Designing a minibinder against a Pontibacter carboxypeptidase-like regulatory domain

The target is a carboxypeptidase-like regulatory domain-containing protein from Pontibacter.

Target sequence, possibly one domain of the protein: MILIFCSSTNSFGQNKIISGRIIDEHLNPLADAVIQTLDSTYAARADKDGYYVLKVPEETKRIKAWAVGMETETFNLSNNCEFNLILFDNIIAEFETKAEHQERYKNRKRELPRLCKEAINKGIIDKNKPCS

Starting binder sequence: NPLDEGEGGEPTPEVLARIQRMPELFKIMVKLLQRLGVTNVTNQEKRKIARAVVDLPDPRAALARIAEELKRQ

Folding the sequences together gives this model.
């Protein structure tokens, strides 16, 4: 019976609710995007307007987001519980190596601060908000 | 039907597995449209097409038929 006390009781964490909107680089909502913990234990599906609600362990610091046709990306929550996301199209170019694709994607992500500011100014997403 | 597009919420393992099959169908559609010279189909439309065919008996054949129809438009 020692195993019951040692192994089965090792995680008594509280959960927190992360919520927000997922949009693409054209500021359109991404219905059916998936937001999940890195180990995939906790997952949520965005609704028709791109909104999601994800319940995760309190200590969760990073999430992964993906959608069909989009680049998969990992995000640091930075102690936010309202967390809004932009995903970039996975653009498939002929004759490009994996490394060249990654570099081009990195360069496209340089637009992320401007896209976030535009989306906030247009009322499409809110600023991220800390956990209470 | 819990598999309806845009429902949101916590996905069941079945819903998640279904969605996970869609990226390959999307890539196939991209390649078909490139080969046929069709350039005016948005990614949102391609996602809807992948969803529409994912549960069919032969999704690749369905994609080929849809791509040909899009070419005629």
């Amino acid at each position: 019976m020692i195993l019951i006390f040692c192994s089965s009781t090792n995680s008594f964490g509280q959960n927190k609710i992360i919520s927000g909107r997922i949009i693409d680089e054209h500021l359109n909502p991404l219905a059916d995007a998936v937001i999940q913990t890195l180990d995939s234990t906790y997952a949520a599906r965005a609704d028709k307007d791109g909104y999601y609600v994800l319940k995760v362990p309190e200590e969760t610091k990073r999430i992964k987001a993906w959608a069909v046709g989009m680049e998969t990306e990992t995000f640091n929550l930075s102690n936010n519980c309202e967390f809004n996301l932009i995903l970039f199209d996975n653009i498939i170019a002929e004759f490009e190596t994996k490394a060249e694709h990654q570099e081009r994607y990195k360069n496209r992500k340089r637009e992320l601060p401007r896209l976030c500011k535009e989306a906030i100014n247009k009322g499409i997403i809110d600023k991220n908000k800390p956990c209470s | 039907n819990p598999l309806d597009e845009g429902e949101g919420g916590e996905p069941t393992p079945e819903v998640l597995a279904r969605i996970q099959r869609m990226p390959e169908l999307f890539k196939i559609m991209v390649k078909l449209l490139q080969r046929l010279g069709v350039t005016n189909v948005t990614n949102q439309e391609k996602r809807k097409i992948a969803r529409a065919v994912v549960d069919l008996p032969d999704p690749r054949a369905a994609l080929a038929r849809i791509a040909e129809e899009l070419k005629r438009q």

All structures and binding changes described here are computed predictions, not measurements.

Trial 1. The starting binder is the first parent sequence, meaning the best design so far. Lys27Phe replaces a lysine in its helix 1 that only grazes target Ile92. The modeled complex suggests that binding is essentially unchanged. Phe27 packs against Ile92, and binder Glu7 gains a salt bridge to target Arg45, but added contacts need not add up to a better design. The mutation is not kept.

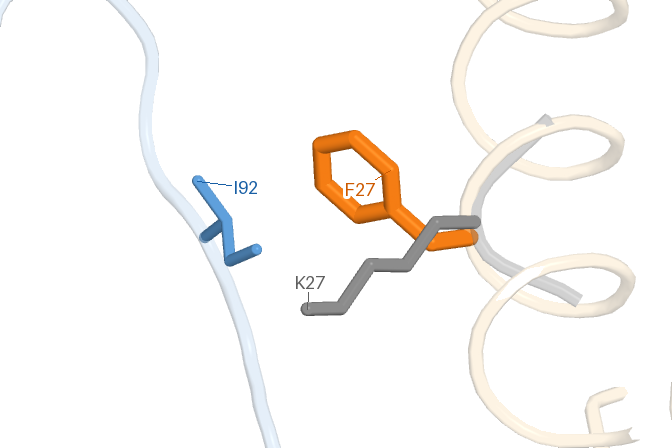
Lys27Phe beside target Ile92, with the old side chain in gray, the new one in orange and the target in blue. Each close-up shows one of several predicted models, with close polar atoms joined by dashes; only those that persist from model to model count as bonds in the text.

Trial 2. Gly6Asn and Ile19Val are made together. In the binder's N-terminal loop, Gly6 hydrogen-bonds through its backbone to target Asp32 and Lys48, while Ile19 in helix 1 packs on target Arg45 and Trp66. Compared with the parent sequence, the variant shows a loss of predicted affinity. It has no reliable pose. The shorter valine may underfill its site, or asparagine may alter the loop, and the pair cannot tell us which.

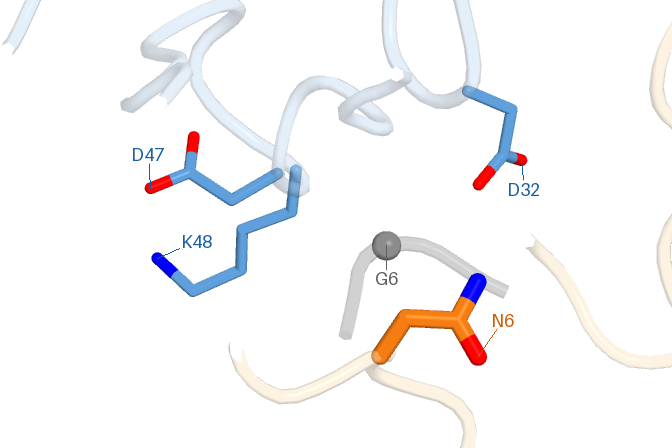
Gly6Asn near target Asp32, Asp47 and Lys48, with the variant laid onto the earlier design's pose.

Trial 3. Arg51Glu reverses a charge in helix 2, where the arginine forms a salt bridge with target Asp32 but also lies near the like charge of target Arg45. Predicted binding deteriorates, and the binder cannot be placed with confidence. The likely reason is that glutamate turns attraction to Asp32 into repulsion, outweighing any relief near Arg45.

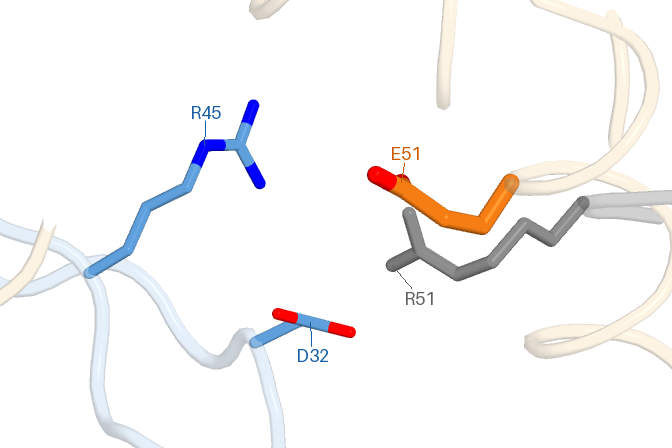
Arg51Glu with target Asp32 and Arg45.

Trial 4. Phe26Val and Arg47Asn change one residue in each contacting helix. Binder Phe26 lies against target Val68 and Gly69, and binder Arg47 also rests on Val68. The model suggests that the pair loosens binding. No dependable pose emerges. Both replacements are smaller and may leave this target loop poorly covered, though their effects cannot be separated.

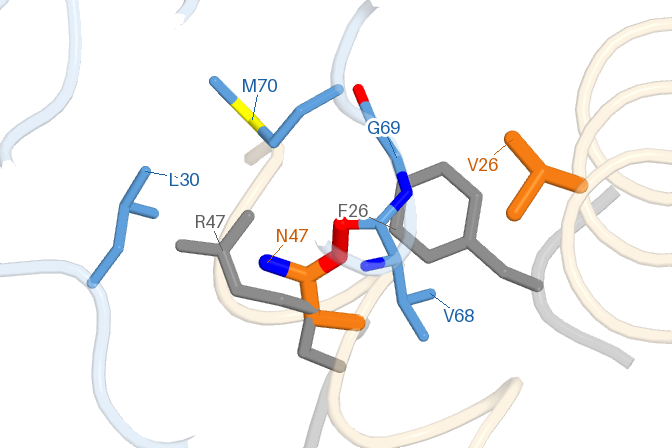
Phe26Val and Arg47Asn around target Leu30, Val68, Gly69 and Met70.

Trial 5. Phe26His is combined with Lys27Phe in helix 1, where the old residues pack on target Val68 and Gly69 and brush target Ile92, respectively. Against the parent sequence, the variant shows a large gain in predicted affinity. His26 keeps both contacts, and Phe27 packs on Ile92. Binder Asn43 adds a hydrogen bond to the Gly69 backbone and packing on target Asp89. Binder Gln44 bonds to the backbone of target Pro29, while binder Gly6 loses its bond to target Asp32.

Since Lys27Phe alone made little difference, His26 appears important, by itself or in concert with Phe27. A smaller, more polar ring may suit the exposed backbone of the target loop. Both mutations enter the parent sequence.

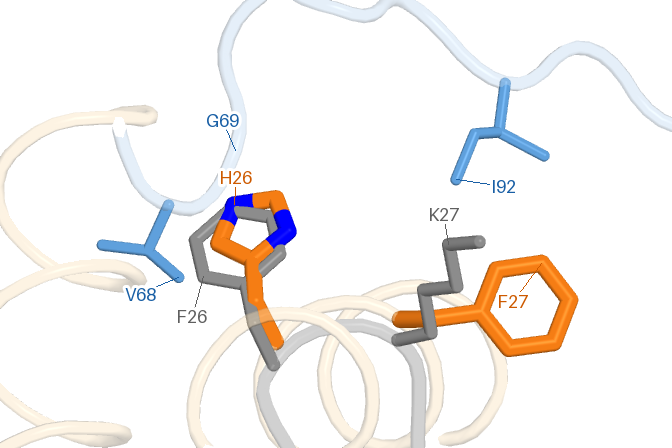
Phe26His and Lys27Phe with target Val68, Gly69 and Ile92.

Trial 6. Gly8Trp alters a loop residue that skims target Arg45, Ala46 and Asp47, and Leu16Val shortens a helix 1 residue packed on target Val34. Computed binding deteriorates sharply, with no trustworthy pose. Tryptophan may crowd the loop, and valine may fall short of Val34. Either could account for the result.

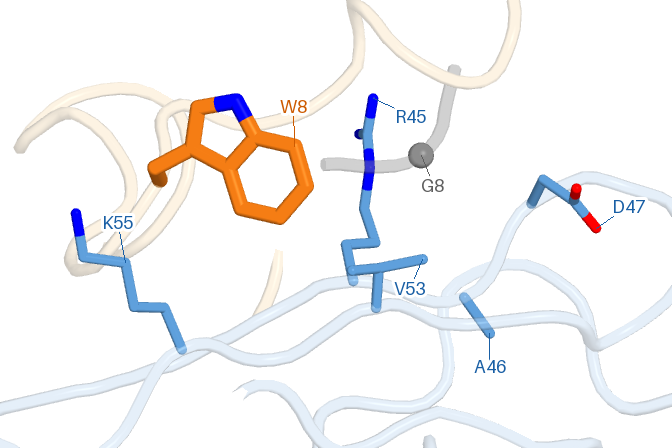
Gly8Trp near target Arg45, Ala46, Asp47, Val53 and Lys55, with the variant laid onto the earlier design's pose.

Trial 7. Asn43Tyr and Arg51Lys both fall in helix 2. Asn43 hydrogen-bonds to target Asp89 and the backbone of target Gly69, and Arg51 pairs with target Asp32. The model suggests much looser binding than for the parent sequence. The variant's position is uncertain. Lysine preserves the charge, whereas a bulky tyrosine is unlikely to reproduce the bonds of a compact amide. Suspicion therefore falls on Tyr43, without proof.

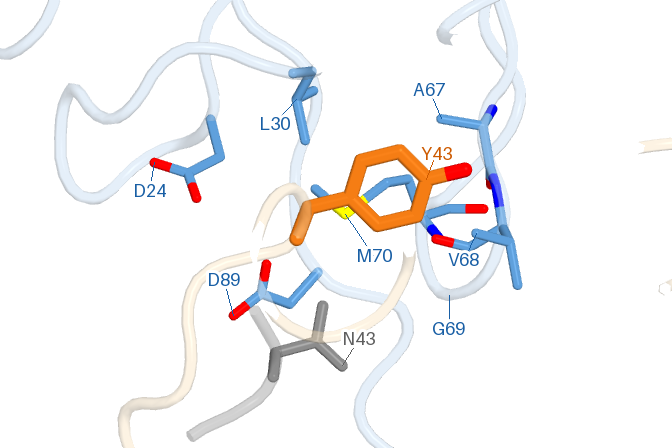
Asn43Tyr among target Asp24, Leu30, Ala67 to Met70 and Asp89, with the variant laid onto the earlier design's pose.

Trial 8. Val15Glu puts an acid in helix 1, where valine packs against target Arg45. The binder carrying it shows a gain in predicted affinity. Glu15 makes only light contact with Arg45, and binder Gln44 loses its bond to target Pro29, so direct contacts do not explain the gain. Charge attraction to the arginine, which acts over a distance, is plausible. Glu15 joins the parent sequence.

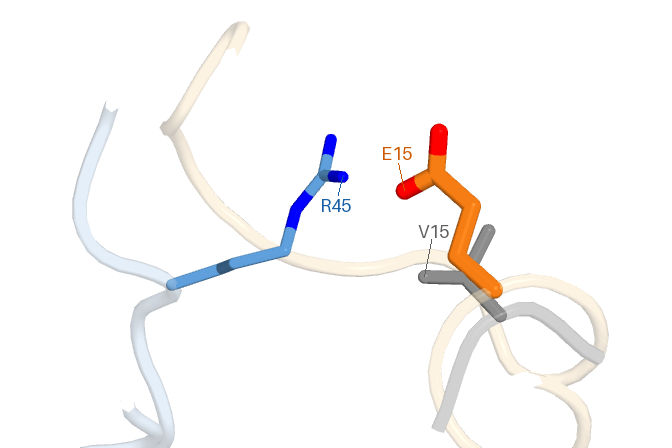
Val15Glu beside target Arg45.

Trial 9. Gln20Asn removes one methylene from a helix 1 side chain lying on target Trp66. Predicted binding deteriorates. Asn20 still packs on Trp66, and binder Pro11 gains contact with target Arg45, so no lost contact accounts for this. Asparagine may cover the indole ring less well, and it generally favors helices less than glutamine does.

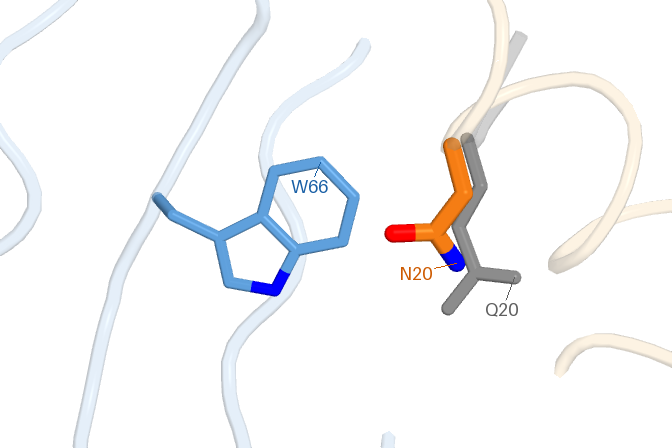
Gln20Asn against target Trp66.

Trial 10. Gln20Ile changes the same partner of target Trp66, while Gln44Met changes a helix 2 residue at the fringe of target Asp24 and Pro29. The model suggests that the pair greatly loosens binding. It yields no convincing pose. Branched isoleucine may lie poorly on the ring, or methionine may be ill suited to the surface near Asp24.

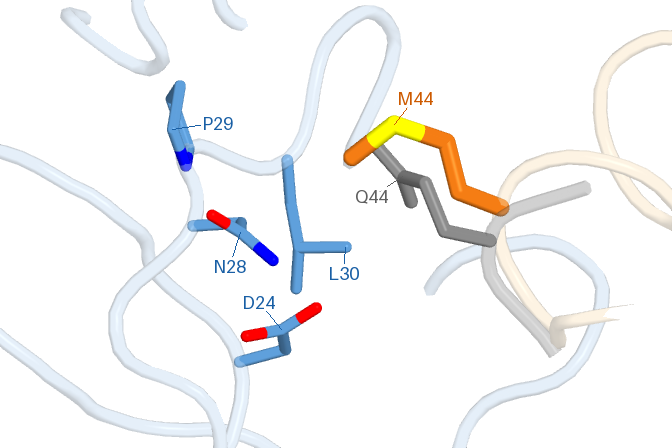
Gln44Met near target Asp24, Asn28, Pro29 and Leu30.

Trial 11. Ile19Trp enlarges the helix 1 residue that packs on target Arg45 and Trp66. Relative to the parent sequence, the variant shows a large loss of predicted affinity. The new tryptophan touches target Asp32 and Arg45 but leaves Trp66. Binder Arg47 gives up a hydrogen bond to the backbone of target Ala31, gaining a salt bridge to Asp32 and packing on target Gly69. Binder Gly6 loses its bond to target Lys48. The ring seems too large for the site, forcing its neighbors to rearrange.

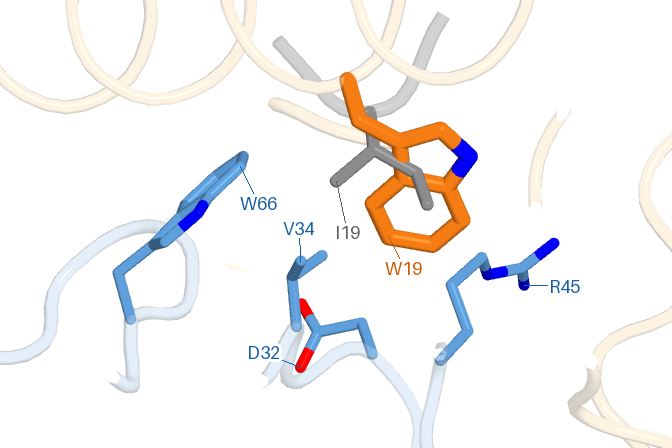
Ile19Trp among target Asp32, Val34, Arg45 and Trp66.

Trial 12. Leu16Ile and Ile19Arg change adjacent turns of helix 1, which rest on target Val34 and on target Arg45 and Trp66, respectively. Modeled binding deteriorates severely, and no pose is well supported. Arg19 would put a positive charge beside the target's arginine, and Ile16 would present a different shape to Val34. Neither is tested alone, but all three replacements tried for Ile19 are consistent with a site that prefers its size and nonpolar character.

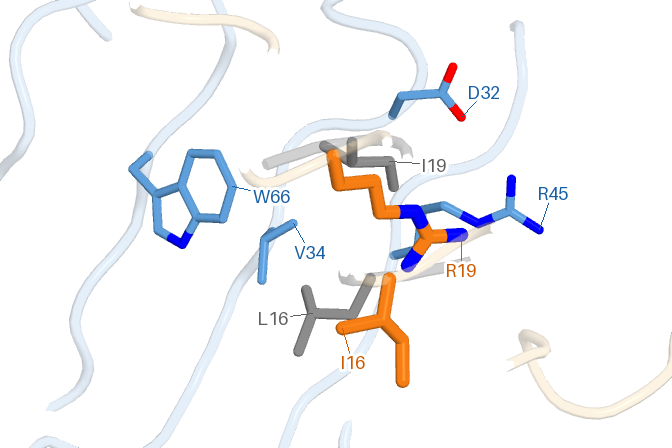
Leu16Ile and Ile19Arg near target Asp32, Val34, Arg45 and Trp66, with the variant laid onto the earlier design's pose.

Trial 13. Leu16Pro and Lys31Pro replace the helix 1 partner of target Val34 and a residue that just reaches target Glu94. The model suggests far looser binding. It finds no reliable placement for the binder. Proline cannot donate a backbone hydrogen bond, so two of them probably distort the helix, in addition to removing the leucine's packing.

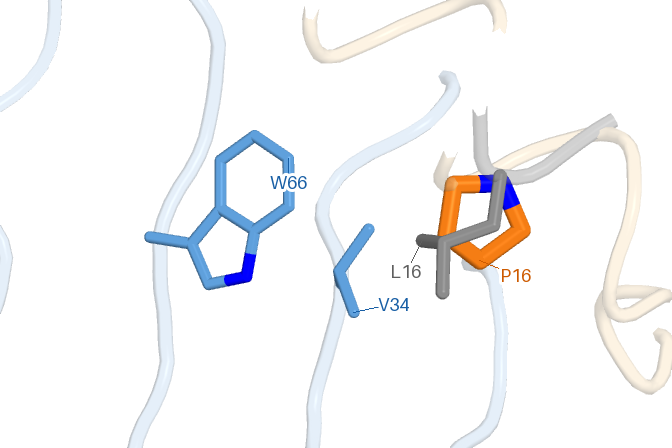
Leu16Pro near target Val34 and Trp66, with the variant laid onto the earlier design's pose.

Trial 14. Ala50Glu changes a small helix 2 residue that hardly touches target Val68. Compared with the parent sequence, this binder shows a large loss of predicted affinity. Its pose is unresolved. Glutamate probably forces bulk and charge into a tight, nonpolar space. A position with little contact is not necessarily free to vary.

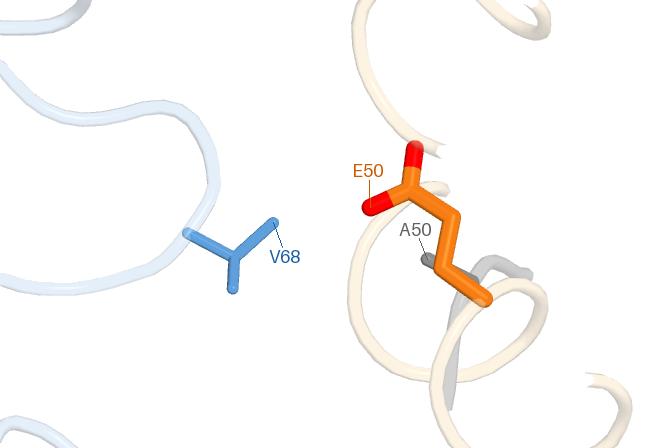
Ala50Glu beside target Val68.

Trial 15. Asp4Ser changes a loop residue with a backbone hydrogen bond to target Arg45, and Pro23Asn changes a helix 1 residue packed on target Val68. Predicted binding improves greatly. Ser4 has no persistent target contact, whereas Asn23 keeps the packing and adds a hydrogen bond to the backbone of target Gly69. Binder Gln44 now packs on and bonds to target Asn28. Binder Arg47 trades its bonds to the backbone of target Ala31 and Val68 for a salt bridge with target Asp24.

The new amide bond and the removal of a helical proline make Asn23 an attractive explanation, but its effect is not isolated. Both mutations are carried forward.

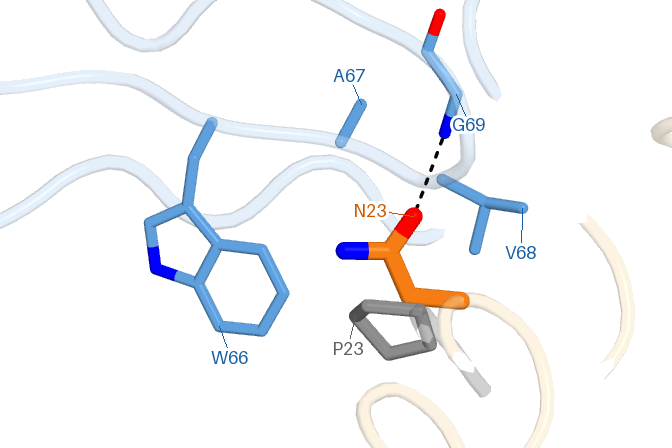
Pro23Asn with target Trp66, Ala67, Val68 and Gly69.

Trial 16. Lys31Leu replaces a helix 1 residue that now grazes target Ile92, and Arg51Lys alters the helix 2 partner of target Asp32. The modeled complex suggests no real change in binding. Leu31 makes no lasting contact, and Lys51 preserves the salt bridge. Binder Arg47 returns from target Asp24 to its earlier backbone partners, and binder Gln44 loses its bond to target Asn28. Either positive residue seems to serve at 51, which adds to the suspicion of Tyr43 in trial 7. The parent sequence stays as it is.

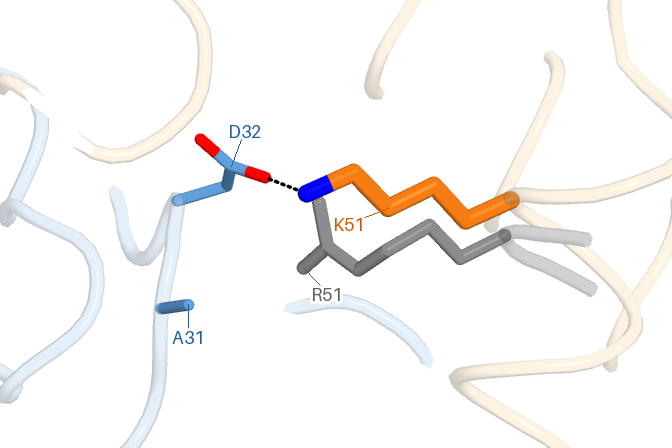
Arg51Lys with target Ala31 and Asp32.

Trial 17. Glu5Asn and Gly6Gln lie in the N-terminal loop, where Glu5 now has no regular partner and Gly6 only brushes target Asp47. The variant shows about the same predicted affinity as the parent sequence. Asn5 remains unengaged and Gln6 touches Asp47 just as lightly, so this stretch probably contributes little at this stage. Neither mutation is kept.

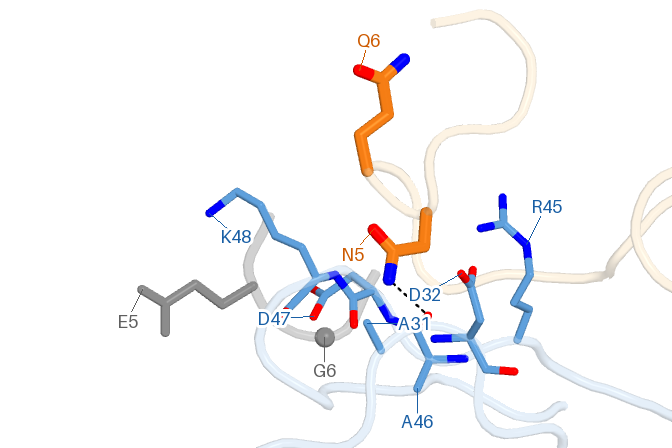
Glu5Asn and Gly6Gln near target Ala31, Asp32 and Arg45 to Lys48, with the old binder laid onto the new pose.

The best design is the one from trial 15, carrying Asp4Ser, Val15Glu, Pro23Asn, Phe26His and Lys27Phe. It is predicted to bind far better than the starting binder, and its modeled interface is well defined.

Final binder sequence: NPLSEGEGGEPTPEELARIQRMNELHFIMVKLLQRLGVTNVTNQEKRKIARAVVDLPDPRAALARIAEELKRQ

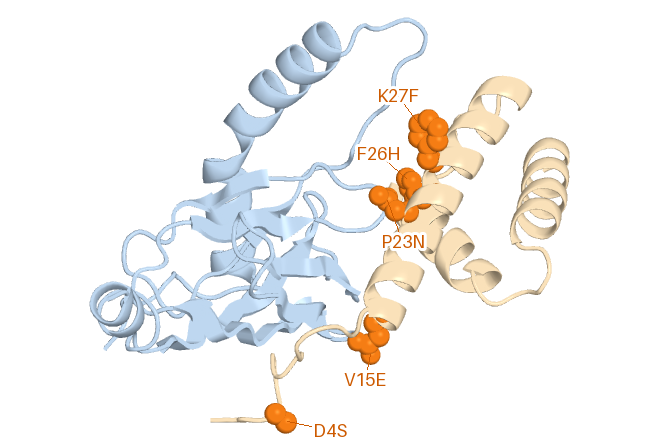
The final complex, with the target in pale blue, the binder in pale orange and side chains that differ from the start as orange spheres.

On the target's strands, the predictions favor close-fitting side chains: binder Leu16 on Val34, Ile19 against Asp32, Arg45 and Trp66, and Gln20 on Trp66. The binder's loop adds a backbone bond from Gly9 to target Arg45, with Pro11 packed alongside. An acid is favored at binder position 15, which forms a salt bridge with that arginine in the final model.

Around target Val68 and Gly69, the predictions favor nonpolar cover combined with polar groups. Binder Met22, Asn23, His26 and Arg47 surround the valine, while the amides of Asn23 and Asn43 bond to the glycine's backbone. Binder Phe27 and Val30 cover target Ile92, and binder Gln34 bonds to its backbone. Helix 2 supplies matching polar partners: Asn43 for target Asp89, Gln44 for target Asn28, Arg47 for target Asp24, and arginine or lysine at 51 for target Asp32.

Single mutations argue against an acid at binder position 50 or 51, tryptophan at 19 and a shorter amide at 20. With less certainty, the paired mutations argue against replacing Leu16, adding prolines to helix 1, shrinking both 26 and 47, or placing large aromatic rings at 8 and 43.